Editing a nanobody against a cyanobacterial biotin ligase

The starting design is a 115-residue nanobody that sits against a mostly helical face of biotin--[biotin carboxyl-carrier protein] ligase from Cyanobacteriota. All structures and binding outcomes described here come from computation, not measurement.

Target sequence: MPLDPFSSAGFGSSCLPSWLRWVESCSSTNTWAMQRDNLHHGEVVFTRQQTAGRGQHGRTWYAPPGVLTASFVLDRLHSSQLPGLSLTAGLAVIYAVQDLLPNLSSKLWLKWSNDVLIEERKLAGILCEAASRGSHTRVVVGIGLNRCADFTQAGLDPDLVNNAVSLYQVSESVPEELALLERLRHYLLQVSDVCQRDGIAALIPQLRDRDFLYSRPVTIELAGEQISGQAIGIDTCGRLLVQLQAEVKALVSGRVVWWGDKRVSSVAD

Starting nanobody: QVQLQESGGGLVQAGGSLRLSCAASGSSLYGRDVTWYRQAPGKQREWVATMPFVLVTRYASSVEGRFTLSRDNAKNTVYLQMNSLKPEDTAVYYCNLILRGKEYWGQGTQVTVSS

In silico complex, binder last:
């Protein structure tokens, strides 16, 4: 018999919403969702115990206690509509957090390609995966959102202490897990509908308004090489535009390994 | 220079209606999310509603069903229609825009709902 383990208001009082699949423990909610034929568009796989979480580019996602860990099934996108999905999912995260914690609204940023920040520190990471399932595409959006993990404790990985933040650290009111899951689901379904109907291009103005890297020097790691230049925005396909000395490169993927402060004024060349 | 200008506030009796306007100059609101906040004396600023460009408009639970956002792109203006007003709606109302990494606020417009 599955436990009804949600400890706070809304979860411990009654049965779970029909769209929520509670899993006591799993290696990864994305893996769990990808392997199940009985999940449908709009369903959410949630766990408090993920033992082998995955990040982009084969990296391990570490989810200490207090990281909200869920995967969202979005089976109505065509394969041509998948580029830029992690960015549009990041926009959905921003909207969900704004609804529940509106005082954070001006502090929430997208860092290309798959991070949401509060100011300069990572609040959430996003991993989108897709696979053909006969006549349709299974699309899964995995989100790790730092809800109440305490990254200030001694003995944690220094990168986590310095580069991550949770809602607990910046707000006296920490949203309940179900409230976050419901808001995330709500906005992910909406961005999915827009992408299906109109493509990512319909969301580019909002993505550009939230673009953390804009006007910053950056170094991007891609295929074992590093590309350094100035980030000059996101194009209509969701690619990161990096100005080098003589050319602009449009990057579909890559890992941002460094970024500097925005340039306040241009320097004459 | 981007500027936001709220208007339409005033004194109204409980149960009445007001329509607030947020007009922008120096940039188009087309393609942009516009958010309304309010702040009562001695309280923290409170989210009221967000009108996303292509997504469904969202309202705080305290105002849902009574307040409605709309947009007039030709006038570069967003409206907040406030019906069935209550004394607890008394506040300064601000509109907010995030554009290319910068936050813009209007000066605010006072709404006072008398019993």
């Amino acid at each position: 018999m599955p436990l009804d383990p949600f400890s706070s208001a809304g979860f411990g009082s009654s049965c779970l919403p029909s769209w929520l699949r509670w899993v006591e423990s799993c290696s990864s909610t994305n893996t769990w969702a990808m392997q199940r034929d009985n999940l449908h568009h709009g369903e959410v796989v949630f766990t408090r115990q993920q033992t082998a979480g995955r990040g982009q580019h084969g990296r391990t996602w570490y989810a200490p206690p207090g990281v909200l860990t869920a995967s969202f099934v979005l089976d109505r996108l065509h394969s041509s509509q998948l580029p830029g999905l992690s960015l549009t999912a990041g926009l959905a995260v921003i909207y969900a957090v704004q609804d529940l914690l509106p005082n954070l609204s001006s502090k929430l940023w997208l860092k290309w390609s798959n991070d949401v920040l509060i100011e300069e520190r990572k609040l959430a990471g996003i991993l989108c995966e897709a696979a053909s399932r006969g006549s349709h595409t299974r699309v899964v959006v995995g989100i790790g959102l730092n809800r109440c993990a305490d990254f200030t404790q001694a003995g944690l990985d220094p990168d986590l202490v310095n580069n991550a933040v949770s809602l607990y650290q910046v707000s006296e009111s920490v949203p309940e897990e179900l409230a976050l899951l419901e808001r995330l689901r709500h906005y992910l379904l909406q961005v999915s509908d827009v992408c299906q109907r109109d493509g990512i291009a319909a969301l580019i103005p909002q993505l550009r308004d939230r673009d953390f890297l804009y006007s910053r020097p950056v170094t991007i790691e891609l295929a074992g090489e590093q590309i350094s230049g100035q980030a000059i925005g996101i194009d209509t396909c969701g690619r990161l535009l990096v100005q080098l000395q003589a050319e602009v490169k449009a990057l579909v993927s890559g890992r941002v390994v460094w970024w500097g402060d925005k340039r306040v004024s241009s320097v004459a060349d | 220079q981007v500027q936001l200008q709220e208007s339409g506030g005033g004194l109204v009796q409980a149960g009445g209606s007001l329509r607030l306007s947020c007009a922008a100059s120096g940039s188009s609101l087309y393609g942009r999310d516009v958010t309304w906040y309010r702040q009562a004396p001695g309280k923290q600023r409170e989210w009221v509603a967000t009108m996303p460009f292509v997504l469904v408009t969202r309202y705080a639970s305290s105002v849902e069903g009574r307040f409605t956002l709309s947009r007039d792109n030709a006038k570069n203006t967003v409206y907040l229609q406030m019906n069935s007003l209550k004394p607890e709606d008394t506040a300064v109302y601000y509109c907010n825009l995030i554009l290319r990494g910068k936050e813009y606020w209007g000066q605010g417009t006072q709404v006072t709902v008398s019993s």

Residues are numbered sequentially along each chain, not by an antibody scheme. In CDR1, R32 forms a salt bridge with target D209 and D33 hydrogen bonds to target Y95. CDR2 lays F53, V54, L55 and V56 against the target's helices, while its R58 pairs with target D99. CDR3 touches target S106 and makes backbone hydrogen bonds at target D209, and framework residues Y37 and W47 rest on target P102. Each round edits the current lead and is compared with it.

Round 1 tries L55F+E103S, which is predicted to stabilize the complex greatly. In CDR2, L55 lies against target Y95 and Q190, and the phenylalanine keeps both while adding target Y187. A flat aromatic ring plausibly suits a patch lined by two tyrosines. In CDR3, E103 hydrogen bonds to target S106, whereas the shorter serine only grazes S106 and nearby W109. Elsewhere, the backbone of binder G101 gains a hydrogen bond to target K262, and a few contacts drop out, including binder Y37's bond to target S105. This round alone cannot divide the credit between the edits, and both go into the current lead.

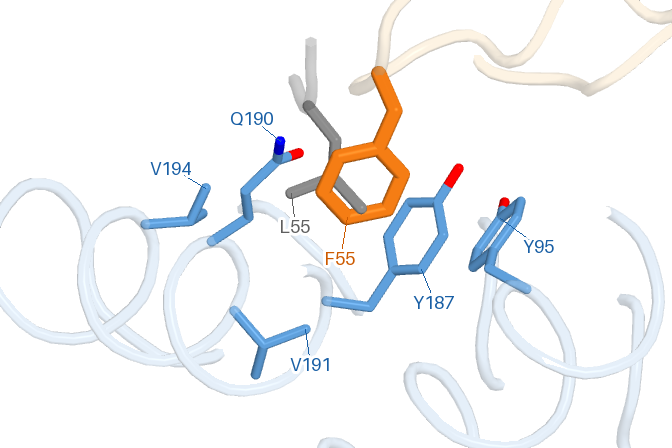
L55F beside target Y95, Y187 and Q190, with the old side chain in gray, the new one in orange and target residues in blue. Only one of the repeated predictions is pictured each time, with dashes for its possible hydrogen bonds; the text counts only contacts that most of the models share.

Round 2 makes I98Y, and the design is predicted to bind far worse. This CDR3 isoleucine nestles among target S106, W109, D209 and R210. Tyrosine keeps three of those but loses W109, and binder G101 loses its bond to target K262. The likely reading is that a compact, branched side chain fits here, while a long, rigid ring disturbs the loop. I98 stays.

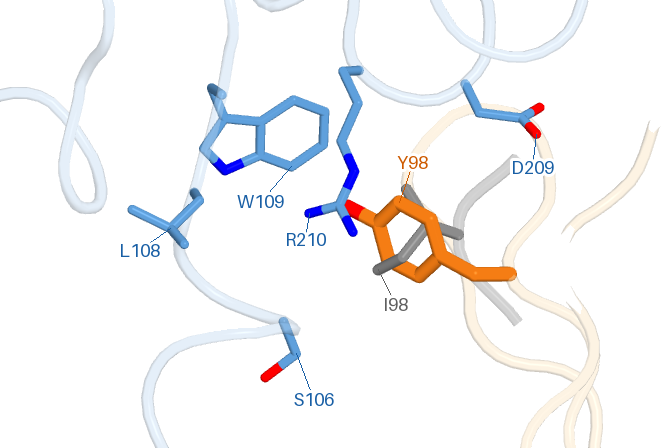
I98Y among target S106, W109, D209 and R210.

In round 3, R58H is expected to reduce affinity sharply. The CDR2 arginine forms a salt bridge with target D99, though it also lies near the like charge of target R183. Histidine, shorter and mostly neutral, still touches D99 but has neither charge interaction. The salt bridge appears to be worth much more than relief from the repulsion, and R58 is kept.

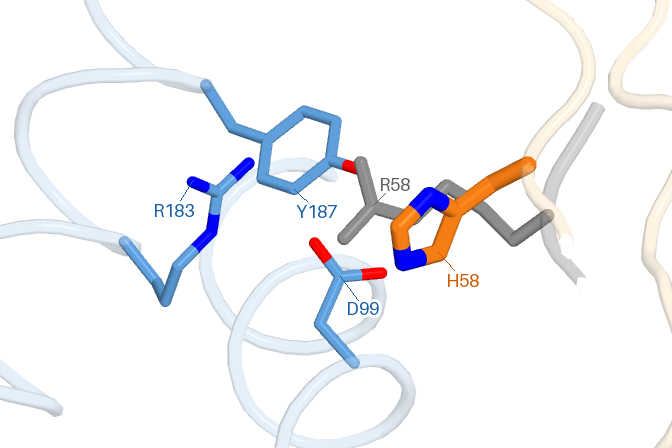
R58H with target D99, R183 and Y187.

Round 4 is the reversion F55L, which underperforms in silico by a wide margin. Leucine keeps target Y95 and Q190 and picks up V191, but no longer reaches Y187. Several contacts from the starting design return, including binder Y37 with target S105 and binder V54 with target V194, without making up the difference. Because binder S103 is still present, this isolates position 55 and suggests that phenylalanine supplies much of the gain in round 1. The current lead keeps F55.

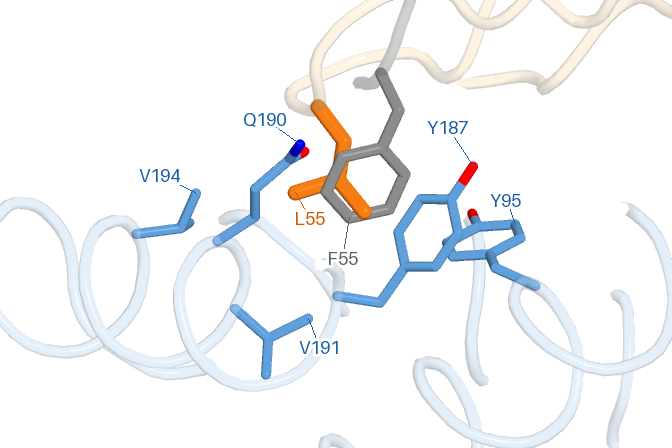
F55L against target Y95, Y187, Q190 and V191.

Round 5 combines R32E+F55Y, a pair predicted to be very harmful. The variant has no reliably modelled binding pose, so there are no new contacts to read. In the current lead, R32 of CDR1 pairs with target D209, and a glutamate would put two negative charges together. Tyrosine would add a hydroxyl where F55 meets target Y95, Y187 and Q190, perhaps without room or a partner for it. Either edit could be responsible, and neither is kept.

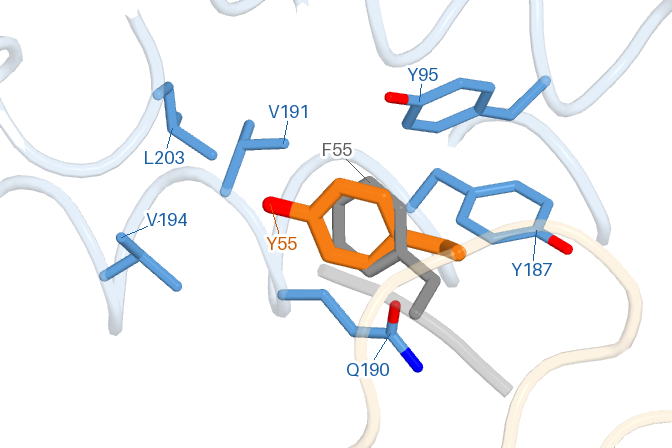
F55Y with target Y95, Y187, Q190 and their neighbours.

With F53L in round 6, the design is predicted to bind worse. The CDR2 phenylalanine only brushes target Q206, and leucine actually sits more closely against it, so the contacts do not explain the loss. The ring might help shape the binder's own loop, but that is a guess. F53 remains.

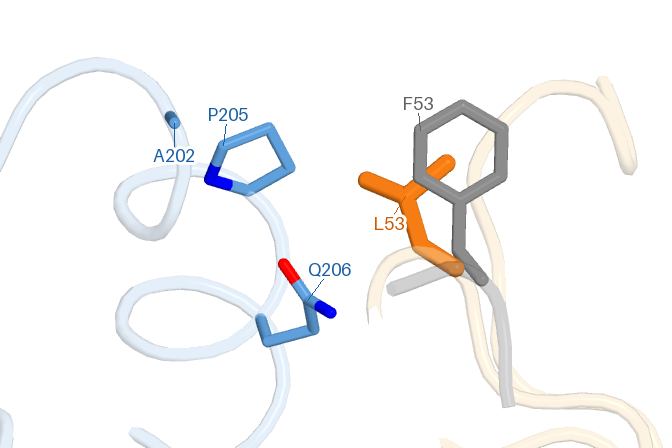
F53L near target A202, P205 and Q206.

Round 7 tests F55M, which is predicted to destabilize the complex severely. Methionine touches the same target residues as phenylalanine, Y95, Y187 and Q190, and binder R100 even gains a backbone-to-backbone hydrogen bond with target D209. Reaching Y187 therefore seems insufficient. A flexible chain probably cannot match the broad, rigid face that a ring offers these tyrosines, and F55 is retained.

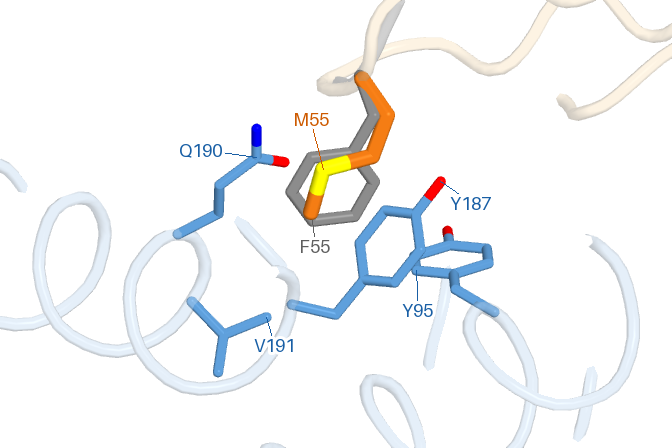
F55M beside target Y95, Y187, Q190 and V191.

D33S, the edit in round 8, is expected to reduce affinity. The CDR1 aspartate rests against target Y95 and hydrogen bonds to it, a natural pairing of a carboxylate with a tyrosine hydroxyl. Serine makes only glancing contact, and nearby binder G31 loses its backbone hydrogen bond to target Q206. The aspartate seems to help hold CDR1 in place, and it stays.

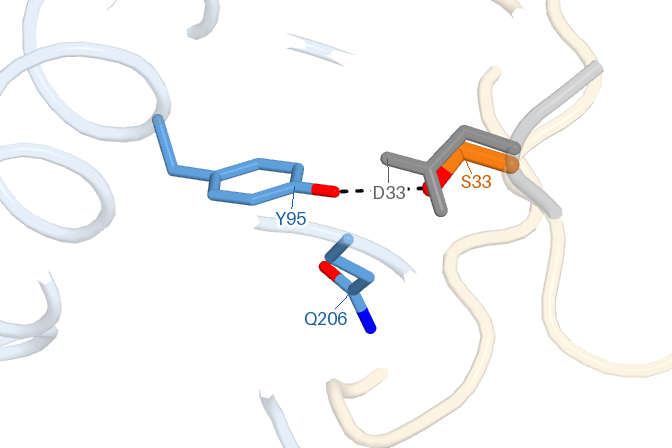
D33S with target Y95 and Q206.

Round 9 introduces G101V, which underperforms in silico. This CDR3 glycine works through its backbone, hydrogen bonding to target D209 and K262. Valine keeps the D209 bond and adds contact with target W109, D211, Y214 and R263. However, the K262 bond goes, as does the contact between binder R100 and target Y214. A branched side chain may restrict the backbone enough to outweigh the added packing. The current lead keeps glycine.

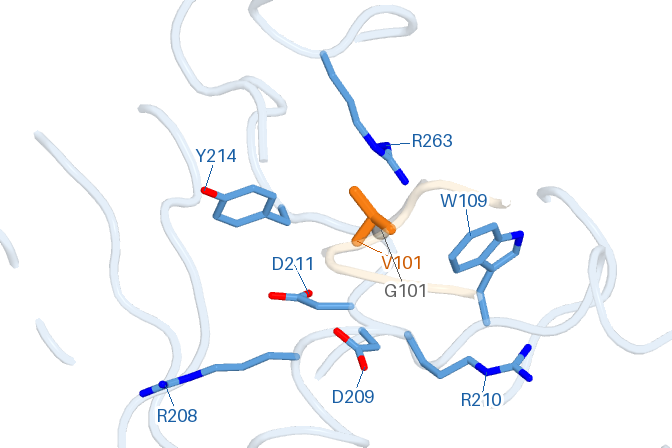
G101V among target W109, D209, D211, Y214 and R263.

In round 10, K102R is expected to enhance affinity. The CDR3 lysine has only faint contact with target W109 and D209, while arginine lies against target K262. Both are positive and no new salt bridge appears, so the contacts give only a partial explanation. Arginine's broad guanidinium group may simply pack better along that target loop. R102 joins the current lead.

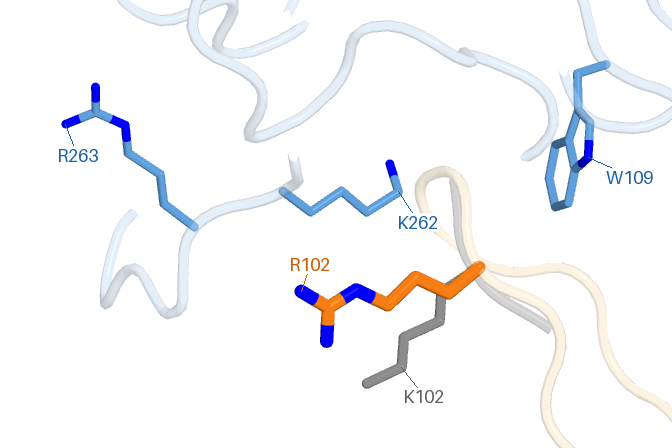
K102R near target W109, K262 and R263.

Round 11 pairs F55L+L99A, and the result is predicted to bind much worse. This time L55 touches all of target Y95, Y187 and Q190, just as phenylalanine does. At CDR3 position 99, leucine and alanine alike only skim target D209. Binder D33 gains a salt bridge with target R210, while binder V54 loses contact with target L203. Since F55L alone is heavily penalized in round 4, losing the ring could account for this result, and the effect of L99A is unknown. Both edits are dropped.

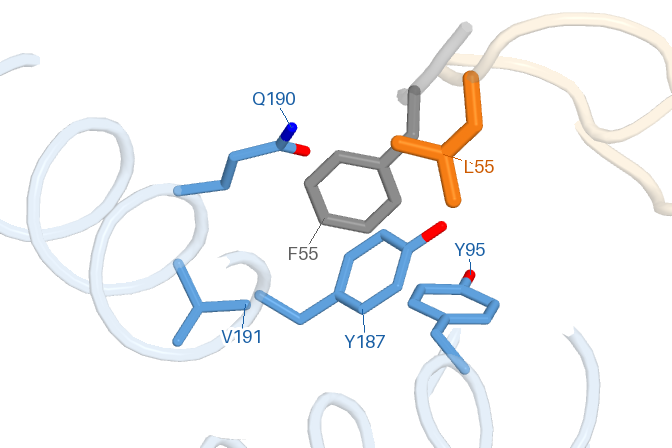
F55L with target Y95, Y187, Q190 and V191.

Round 12 makes P52R, which is predicted to stabilize the complex. The CDR2 proline touches only target Y95. Arginine keeps that contact, hydrogen bonds to target Q98 and Y187, and forms a salt bridge with target D99. Its length and several hydrogen bond donors seem well matched to this polar, acidic spot. Binder D33 loses its packing against target Y95, and binder Y37 its bond to the backbone of target P102, apparently a smaller cost. R52 is carried forward.

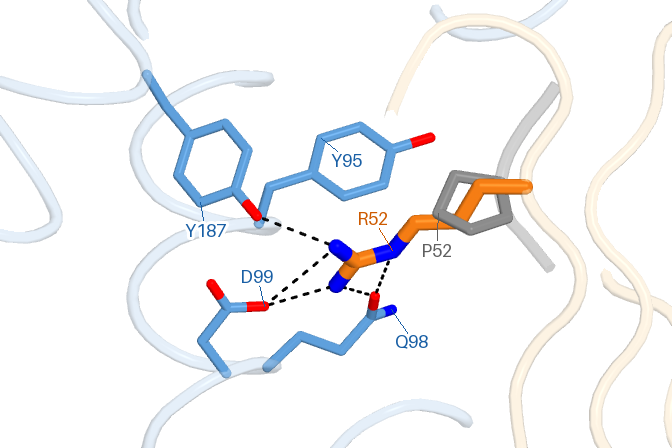
P52R with target Y95, Q98, D99 and Y187.

In round 13, R52Y+F53N is predicted to be strongly harmful. Tyrosine at 52 still lies against target Y95 and hydrogen bonds to D99, but gives up the salt bridge and the bonds to target Q98 and Y187. Asparagine at 53 lightly touches target A202 and Q206, little different from phenylalanine's slight contact. Framework hydrogen bonds rearrange around target P102 and N103, and binder V54 loses target L203. Losing the arginine network is a plausible cause, but round 6 shows that position 53 is sensitive too, so the blame cannot be divided. The current lead is unchanged.

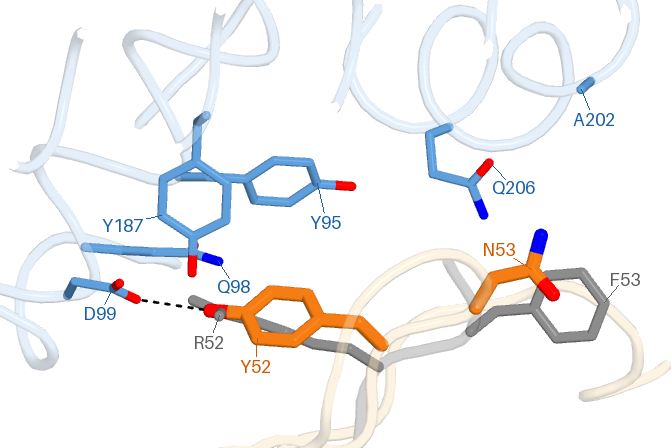
R52Y+F53N with target Y95, Q98, D99, Y187, A202 and Q206.

Round 14 tries G31N+S103D, which is predicted to be harmless, performing about the same as the current lead. In CDR1, asparagine keeps glycine's backbone hydrogen bond to target Q206 and adds contact with target P205. In CDR3, aspartate settles against target W109, which serine only grazes. Both positions may tolerate small polar residues, although opposing effects could be cancelling. Neither edit is adopted.

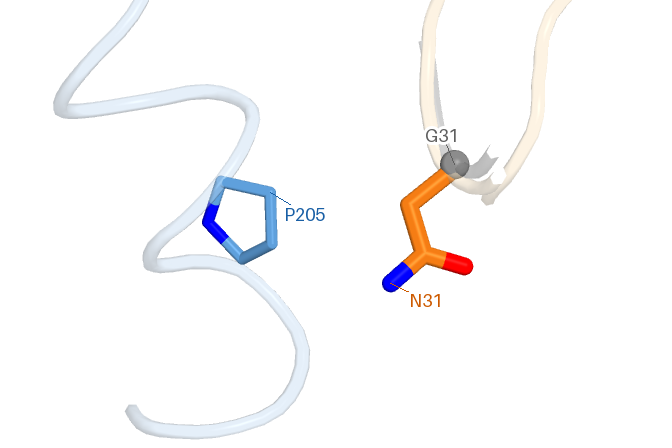
G31N beside target P205.

The best design overall is the one from round 12, carrying P52R+L55F+K102R+E103S. It is predicted to bind far better than the starting nanobody, and its interface is modelled with confidence.

Final nanobody: QVQLQESGGGLVQAGGSLRLSCAASGSSLYGRDVTWYRQAPGKQREWVATMRFVFVTRYASSVEGRFTLSRDNAKNTVYLQMNSLKPEDTAVYYCNLILRGRSYWGQGTQVTVSS

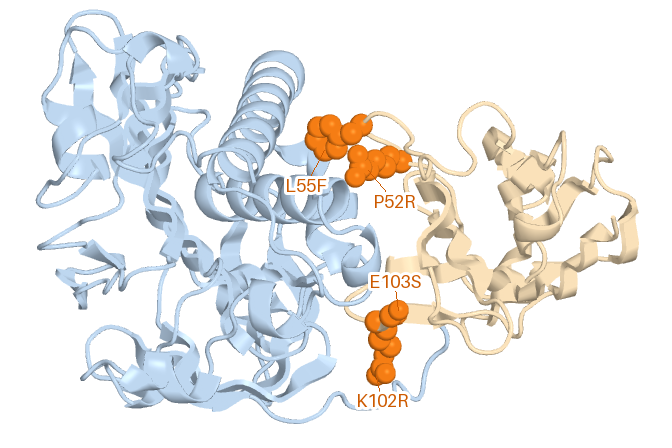
The whole final complex, with the target in pale blue, the binder in pale orange and side chains that differ from the start as orange spheres.

For this target, the predictions favor a CDR2 that combines aromatic packing with positive charge. Binder position 55 does best with phenylalanine against target Y95, Y187 and Q190, and leucine and methionine are poor substitutes even when they reach the same residues. Arginines at binder positions 52 and 58 both pair with target D99, with R52 also bonding to target Q98 and Y187. F53 is preferred to leucine despite its light contact. In CDR1, the predictions favor D33 for its bond to target Y95, and R32 looks worth keeping opposite target D209, although it is never changed alone.

In CDR3, the favored residues are a compact isoleucine at 98, glycine at 101 for backbone bonds to target D209 and K262, and arginine at 102. Binder positions 31 and 103 appear more forgiving. The changes to avoid, on these predictions, are removing the ring at 55, giving up the salt bridges to target D99, shortening D33 and adding bulk at 98 or 101, even when the replacement seems to make more contact.